Antibody Fv designs against a Rickettsiales acylphosphatase

A phenylalanine, the first of an adjacent pair on a target loop, lies where the antibody's VH and VL chains meet. The target is an acylphosphatase from unclassified Rickettsiales, possibly one domain of a larger protein. All structures and effects described here come from prediction, with no binding measured.

Target sequence: MIRKRRNLKCTIFGKVQGVGFRAWVRKNAIKKNIYGWVMNNENGTVELEANGNDYELEGFLDDLKKGSFFSTVKKVEYKYIKFRKLDNFKIVTN

Starting Fv: VH: EVQLQQSGPDLVKPGASVKISCKTSGYTFTNYNMHWVKQSHGKSLEWIGGIWDDPSYTSYNQKFKDKATMTVDKSSSTGYMELRSLTSEDSAVYYCTRYPEDPYTSPLKSYWGQGTLVTVSS VL: DIQMTQTTSSLSASLGDRVTITCSASQGINDDLNWYQQKPDGTVKLLIYYDDLLASGVPSRFSGSGSGTDYSLTISNLEPEDIATYYCQQVYNYPGTFGGGTKLEIK

The two are predicted to dock like this:
Amino acid sequence: MIRKRRNLKCTIFGKVQGVGFRAWVRKNAIKKNIYGWVMNNENGTVELEANGNDYELEGFLDDLKKGSFFSTVKKVEYKYIKFRKLDNFKIVTN
Amino acid sequence: EVQLQQSGPDLVKPGASVKISCKTSGYTFTNYNMHWVKQSHGKSLEWIGGIWDDPSYTSYNQKFKDKATMTVDKSSSTGYMELRSLTSEDSAVYYCTRYPEDPYTSPLKSYWGQGTLVTVSS
Amino acid sequence: DIQMTQTTSSLSASLGDRVTITCSASQGINDDLNWYQQKPDGTVKLLIYYDDLLASGVPSRFSGSGSGTDYSLTISNLEPEDIATYYCQQVYNYPGTFGGGTKLEIK
């Protein structure tokens, strides 16, 4: 059975910058075979796009809601978006 | 340069309280959380909790929830930890620390205060 | 709470040796593990975060590895300044618990 891959777009609210959060996100994404990117927004949020199968993305979304030890995630806004191929998961800087 | 300068040492009586300060400089205080760690004599390190400039973003180790209160003063870039109802088991060195930033944006170092010795004596 | 175990409390090695310090967790911690060095004067610094990412200013002779419940810190080519006690900390779940420490001595 072939697992359909989908794209997830997330905005993460809370105390999520300056605490190694993007490195933690990238490490978890790679472990779950997720492709895409993560970046800090100027308004203090973290934004990402992730490509994976439904199982991988569900687990990844659960990770994001939990957050890293040194961060505090208040809210994760997310939506499934149209599929597009993404590169190996990377941290994007301005 | 980033510095975390702690108060103390403190010699206190059983049943009293002590308030340890951790004055920071060299970074924007409100952009980072502050963690507190206990090291008892002859024992390992214990995580007490972490606090941001907004106290609604505070996490405590359940073991210390009734023992420690963390606060911050943004205007002086200083964090505080108060220990209540002191006993000999509270005698330890206490550290404040700031977790390093993401390695992809700047070279980061571990930033720990020098430690505060608290001695509880009868 | 997740228990972290460093079974070796003290370790002696010669200058230039390759030294491995181990740390095991009572459950999987998803590589959310930090390593710290505490010098004899009490000074603490982060060496490794998230299992294998080297902190800024830490020599490349330090490395971390592991997965699941079993993790290790390796010092290649041991130097005199590496005399210290090394602690692991899981940063997977609250409370972030530390191992008991491994004191490294030079013969």

Numbering runs sequentially along each chain, with no antibody scheme. In the starting design, both chains surround target Phe69 and Phe70. VH also covers Lys15 and the Gly18–Val19 loop, while VL faces a helix bearing Trp24, Lys27, Asn28 and Lys31. Each design is made from, and compared with, the current lead.

VH Y57W + VL G96D is predicted to bind far more weakly than the start. In CDR-H2, Tyr57 rests against target Lys15 and Thr72, and in CDR-L3, Gly96 grazes Phe69. The variant has no reliable pose. A larger ring or a charge beside Phe69 could be responsible, but the pair cannot be separated.

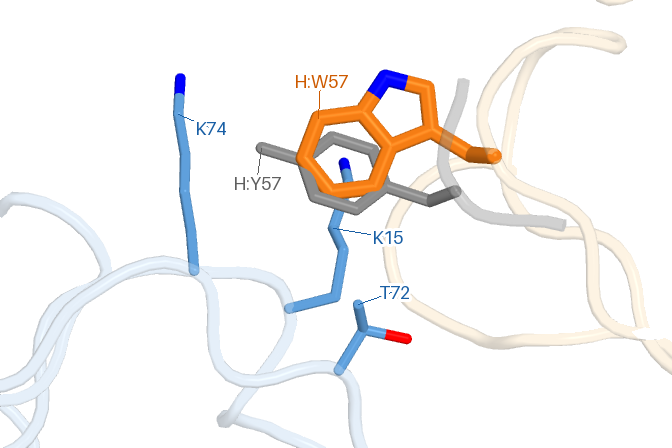
VH Y57W is overlaid on the earlier pose near target Lys15, Thr72 and Lys74, with the old side chain gray, the new one orange and the target blue. Dashes in these pictures mark polar contacts in a single prediction; some don't hold up in repeat predictions, and the text doesn't count them.

VL D31E leaves predicted binding about the same. Either acid at this CDR-L1 position lies against target Lys31 and forms a salt bridge, so the flexible lysine seems to accommodate both lengths. Asp31 stays.

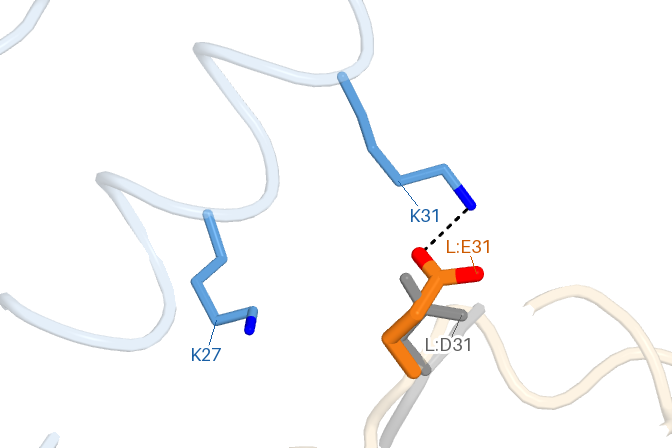
VL D31E is shown with target Lys27 and Lys31.

VH P103E is a far better predicted binder and becomes the current lead. The CDR-H3 proline touches target Ala23, whereas the glutamate has no stable partner. Around it, VH Glu101 gains a backbone hydrogen bond with Gly18, and both Glu101 and VH Leu108 meet Gly20. Some contacts go, including the salt bridge from VH Asp102 to Arg22. Removing proline's constraint may let the loop settle better.

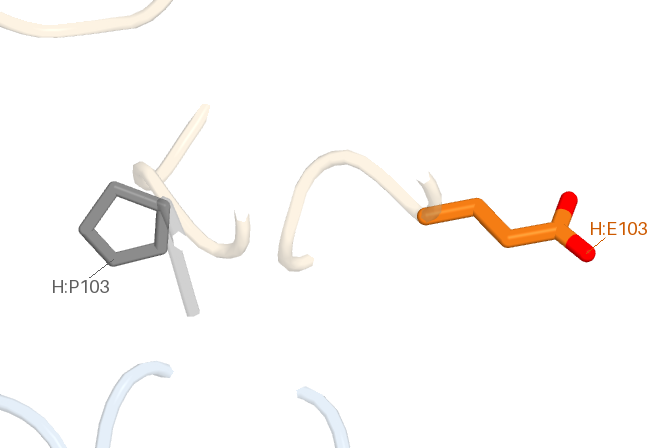
VH P103E is shown with the old binder overlaid on the new pose and no target residue near enough to draw.

With VL Y94K, the Fv is predicted to bind more tightly, and the change is kept. The CDR-L3 tyrosine lies against target Phe69 and hydrogen-bonds to its backbone. Lysine keeps only the packing, presumably through its hydrocarbon stem. These contacts do not explain the gain.

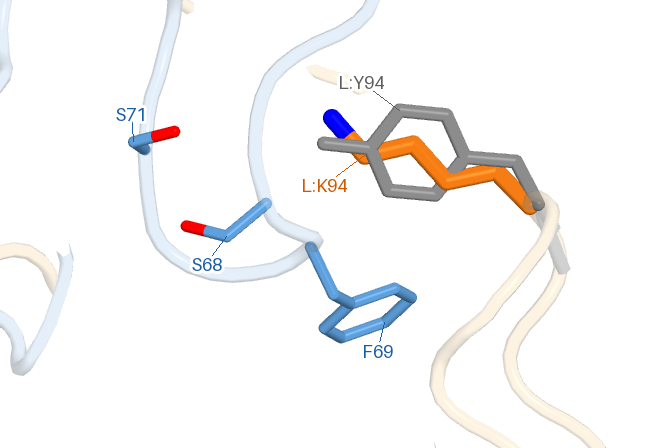
VL Y94K is shown with target Ser68, Phe69 and Ser71.

VH S106Y gives a poorer predicted binder. Neither residue at this CDR-H3 position holds a contact with the target. However, VH Glu101 loses its backbone bond with Gly18 and VH Leu108 leaves Val19, suggesting that the bulky ring disturbs the loop.

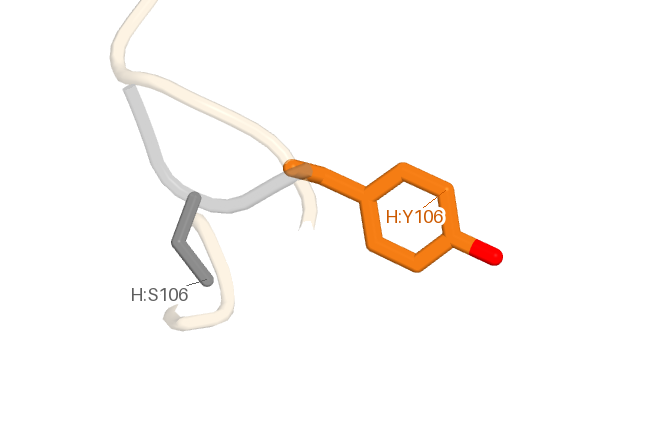
VH S106Y is shown with no target residue in drawing range.

Predicted binding is far weaker with VH N33Q. In CDR-H1, Asn33 hydrogen-bonds to the backbone of target Phe70, while glutamine only brushes Gly18, Val19 and Phe70. CDR-H3 also rearranges its contacts with Gly18 and its neighbours. The longer amide probably fits this space badly.

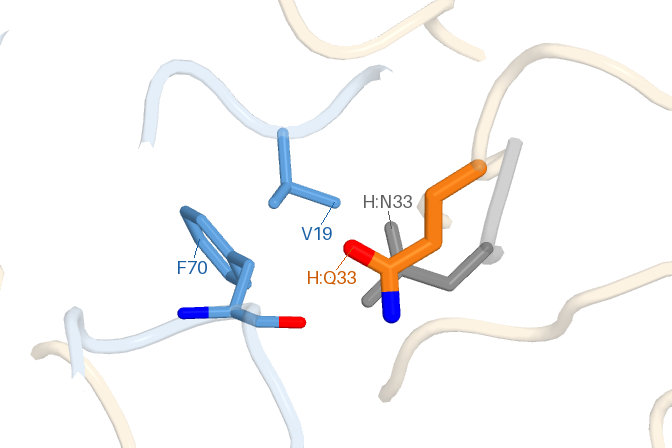
VH N33Q is shown with target Val19 and Phe70.

VL N93G is predicted to bind more weakly. In the current lead, this CDR-L3 asparagine lightly touches target Lys66 and Phe69, and glycine retains only the latter contact. So small a loss is an incomplete explanation, and added backbone flexibility may contribute.

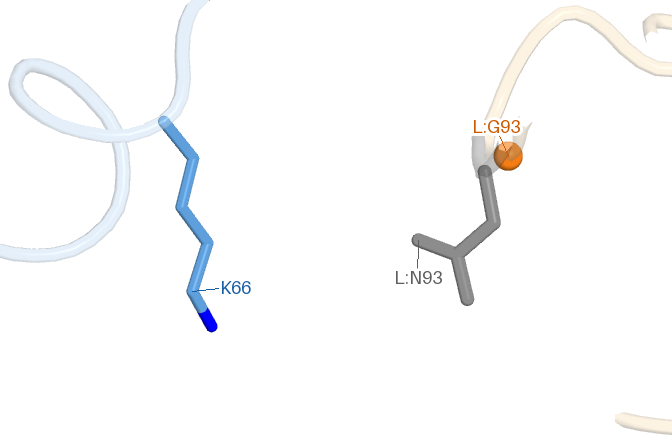
VL N93G is shown with target Lys66.

VH Y57R makes a much poorer predicted binder. Tyrosine lies against target Lys15 and Thr72. Arginine still reaches Lys15 but brings positive charge close to it and to Lys74, so repulsion is a likely cause. CDR-H3 contacts shift as well.

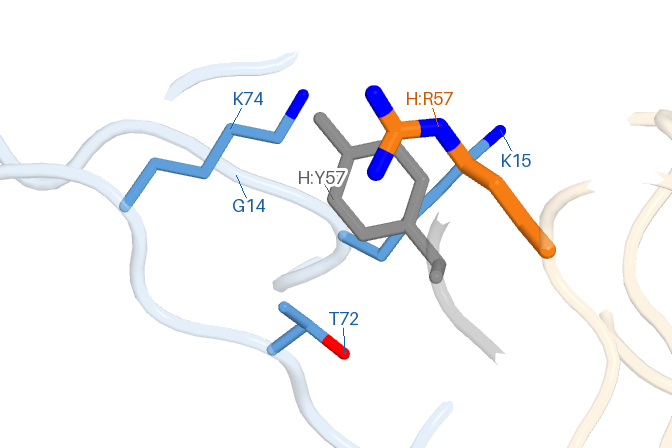
VH Y57R is shown with target Gly14, Lys15, Thr72 and Lys74.

VH P100I + VL V91I is predicted to bind more tightly and takes over as the current lead. In CDR-H3, Ile100 grazes target Gly18 just as proline does. In CDR-L3, Ile91 keeps valine's contacts with Phe69 and Phe70. Elsewhere, VH Glu103 gains a salt bridge to Arg22 and VH Asn31 bonds to the Gln17 backbone, although VH Asn33 loses its bond to Phe70. A freer loop or fuller hydrophobic packing could help, but neither change is tested alone.

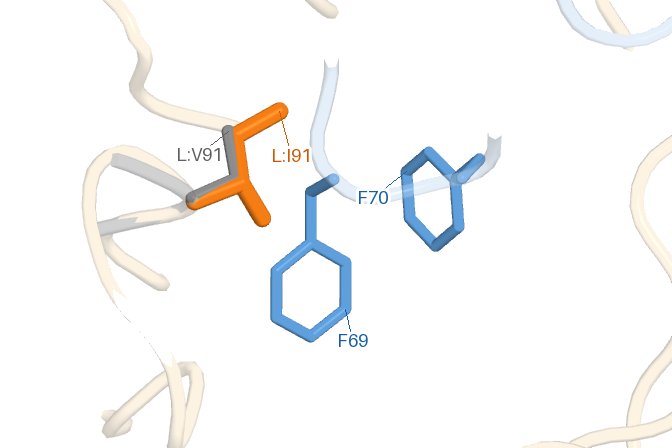
VL V91I is shown with target Phe69 and Phe70.

VL N30D makes little difference to predicted binding and is not kept. The CDR-L1 asparagine hydrogen-bonds to target Asn28 and Lys31, whereas aspartate forms salt bridges with Lys27 and Lys31. VL Asp32 also picks up Lys27 while VL Asp52 releases it, so the gains and losses appear to cancel.

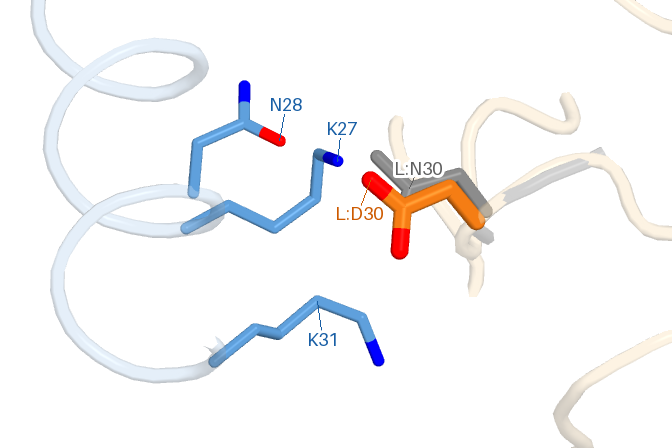
VL N30D is shown with target Lys27, Asn28 and Lys31.

For VH W52F, predicted binding is essentially unchanged. The CDR-H2 tryptophan covers target Lys15 and Val19, and phenylalanine covers only Lys15. The smaller ring seems sufficient, though the current lead keeps Trp52.

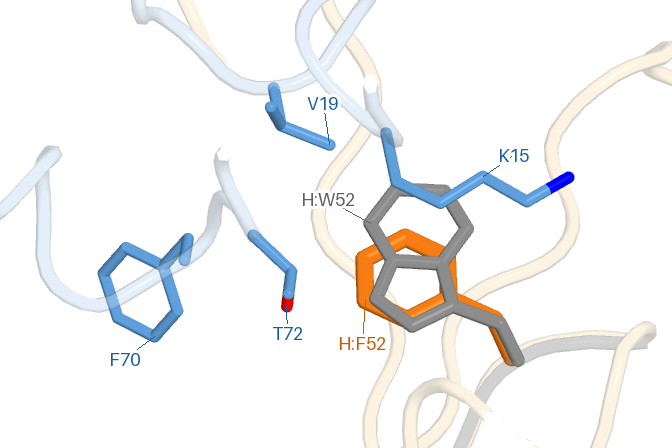
VH W52F is shown with target Lys15, Val19, Phe70 and Thr72.

VH D53W + VL N30Q is a poorer predicted binder. Tryptophan removes the CDR-H2 salt bridge to target Lys15 and finds no lasting contact in return. Glutamine trades the bonds to Asn28 and Lys31 for a backbone bond with Lys27. Either loss could account for the result.

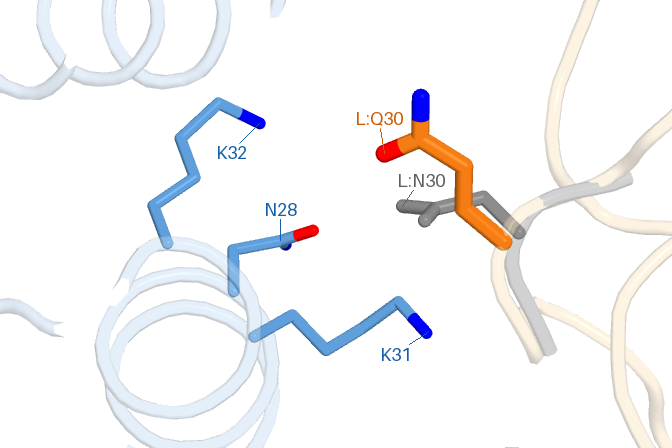
VL N30Q is shown with target Asn28, Lys31 and Lys32.

The pair VH D54E + VH Y99F is predicted to bind more weakly. Either acid at CDR-H2 position 54 only skims target Lys15, and either ring at CDR-H3 position 99 meets Phe70. Yet VH Trp52 loses Val19, and VH Tyr57 loses Gly14 and Lys15. CDR-H2 seems to sit less well, though which change causes this is unresolved.

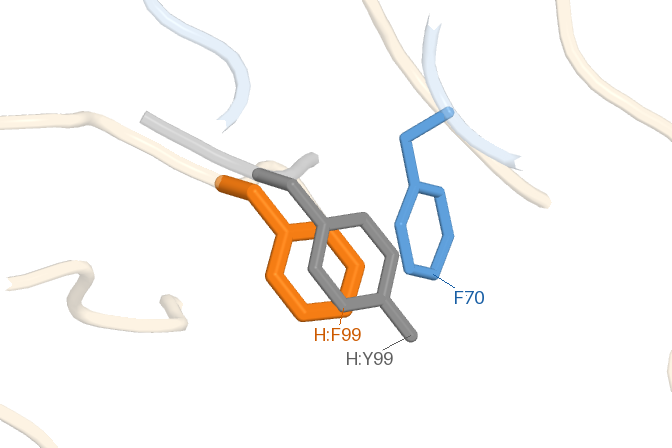
VH Y99F is shown with target Phe70.

VL Y49L + VL Y50V is predicted to bind far more weakly. Framework Tyr49 lightly touches target Ala23, a contact leucine lacks. In CDR-L2, Tyr50 lies against Trp24 and Lys27. Valine keeps the packing and backbone bond with Lys27 but misses Trp24, and VL Leu53 also leaves Lys27. Lost aromatic cover on the helix is a plausible cause, with each change's share unknown.

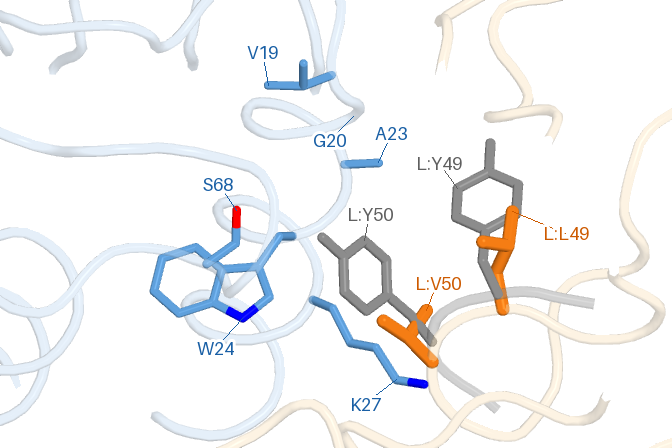
VL Y50V and VL Y49L are shown with target Val19, Gly20, Ala23, Trp24, Lys27 and Ser68.

VL D52K is neither a better nor a poorer predicted binder, and Asp52 stays. The CDR-L2 salt bridge to target Lys27 disappears, and the new lysine has no stable partner. VL Asp32 takes over Lys27 and bonds to Trp24, which may compensate.

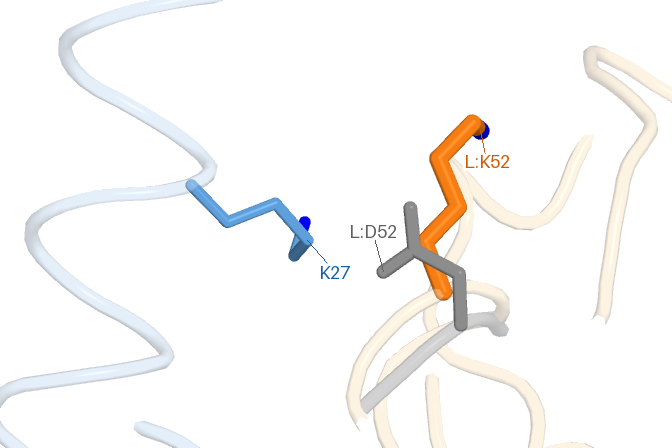
VL D52K is shown with target Lys27.

The best design overall carries VH P100I + VH P103E + VL V91I + VL Y94K. It is a far better predicted binder than the start, with a confidently modelled interface.

Final Fv: VH: EVQLQQSGPDLVKPGASVKISCKTSGYTFTNYNMHWVKQSHGKSLEWIGGIWDDPSYTSYNQKFKDKATMTVDKSSSTGYMELRSLTSEDSAVYYCTRYIEDEYTSPLKSYWGQGTLVTVSS VL: DIQMTQTTSSLSASLGDRVTITCSASQGINDDLNWYQQKPDGTVKLLIYYDDLLASGVPSRFSGSGSGTDYSLTISNLEPEDIATYYCQQIYNKPGTFGGGTKLEIK

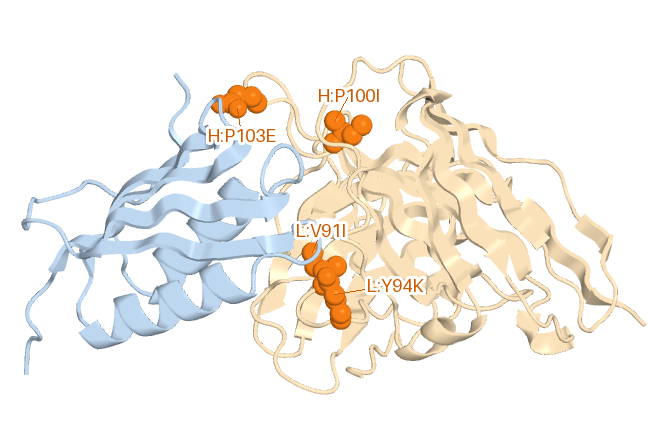
The whole final complex is shown with the target pale blue, the binder pale orange and side chains that differ from the start as orange spheres.

The predictions favor a hydrophobic and aromatic cradle for target Phe69 and Phe70, formed by VH His35, Trp47 and Tyr99, VL Ile91 and the stem of VL Lys94. Beside it, they prefer asparagine to glutamine at VH 33 and to glycine at VL 93. CDR-H3 does best with its prolines at 100 and 103 replaced, though only the change at 103 is isolated. In that design, VH Glu101 bonds with the Gly18 backbone, Glu101 and Glu103 pair with Arg22, and Leu108 covers Val19.

Around target Lys15, the predictions favor an aromatic ring at VH 52 and tyrosine at VH 57, and the best design retains VH Asp53 as a charge partner. On the helix, they support keeping VL Tyr49 and Tyr50 together, with Tyr50 against Trp24. Acids suit Lys27 and Lys31, but their exact placement appears flexible, and extra salt bridges bring no clear gain. The changes to avoid are arginine at VH 57, a bulky ring at VH 106, and the unresolved pairs VH Y57W + VL G96D, VH D53W + VL N30Q and VH D54E + VH Y99F.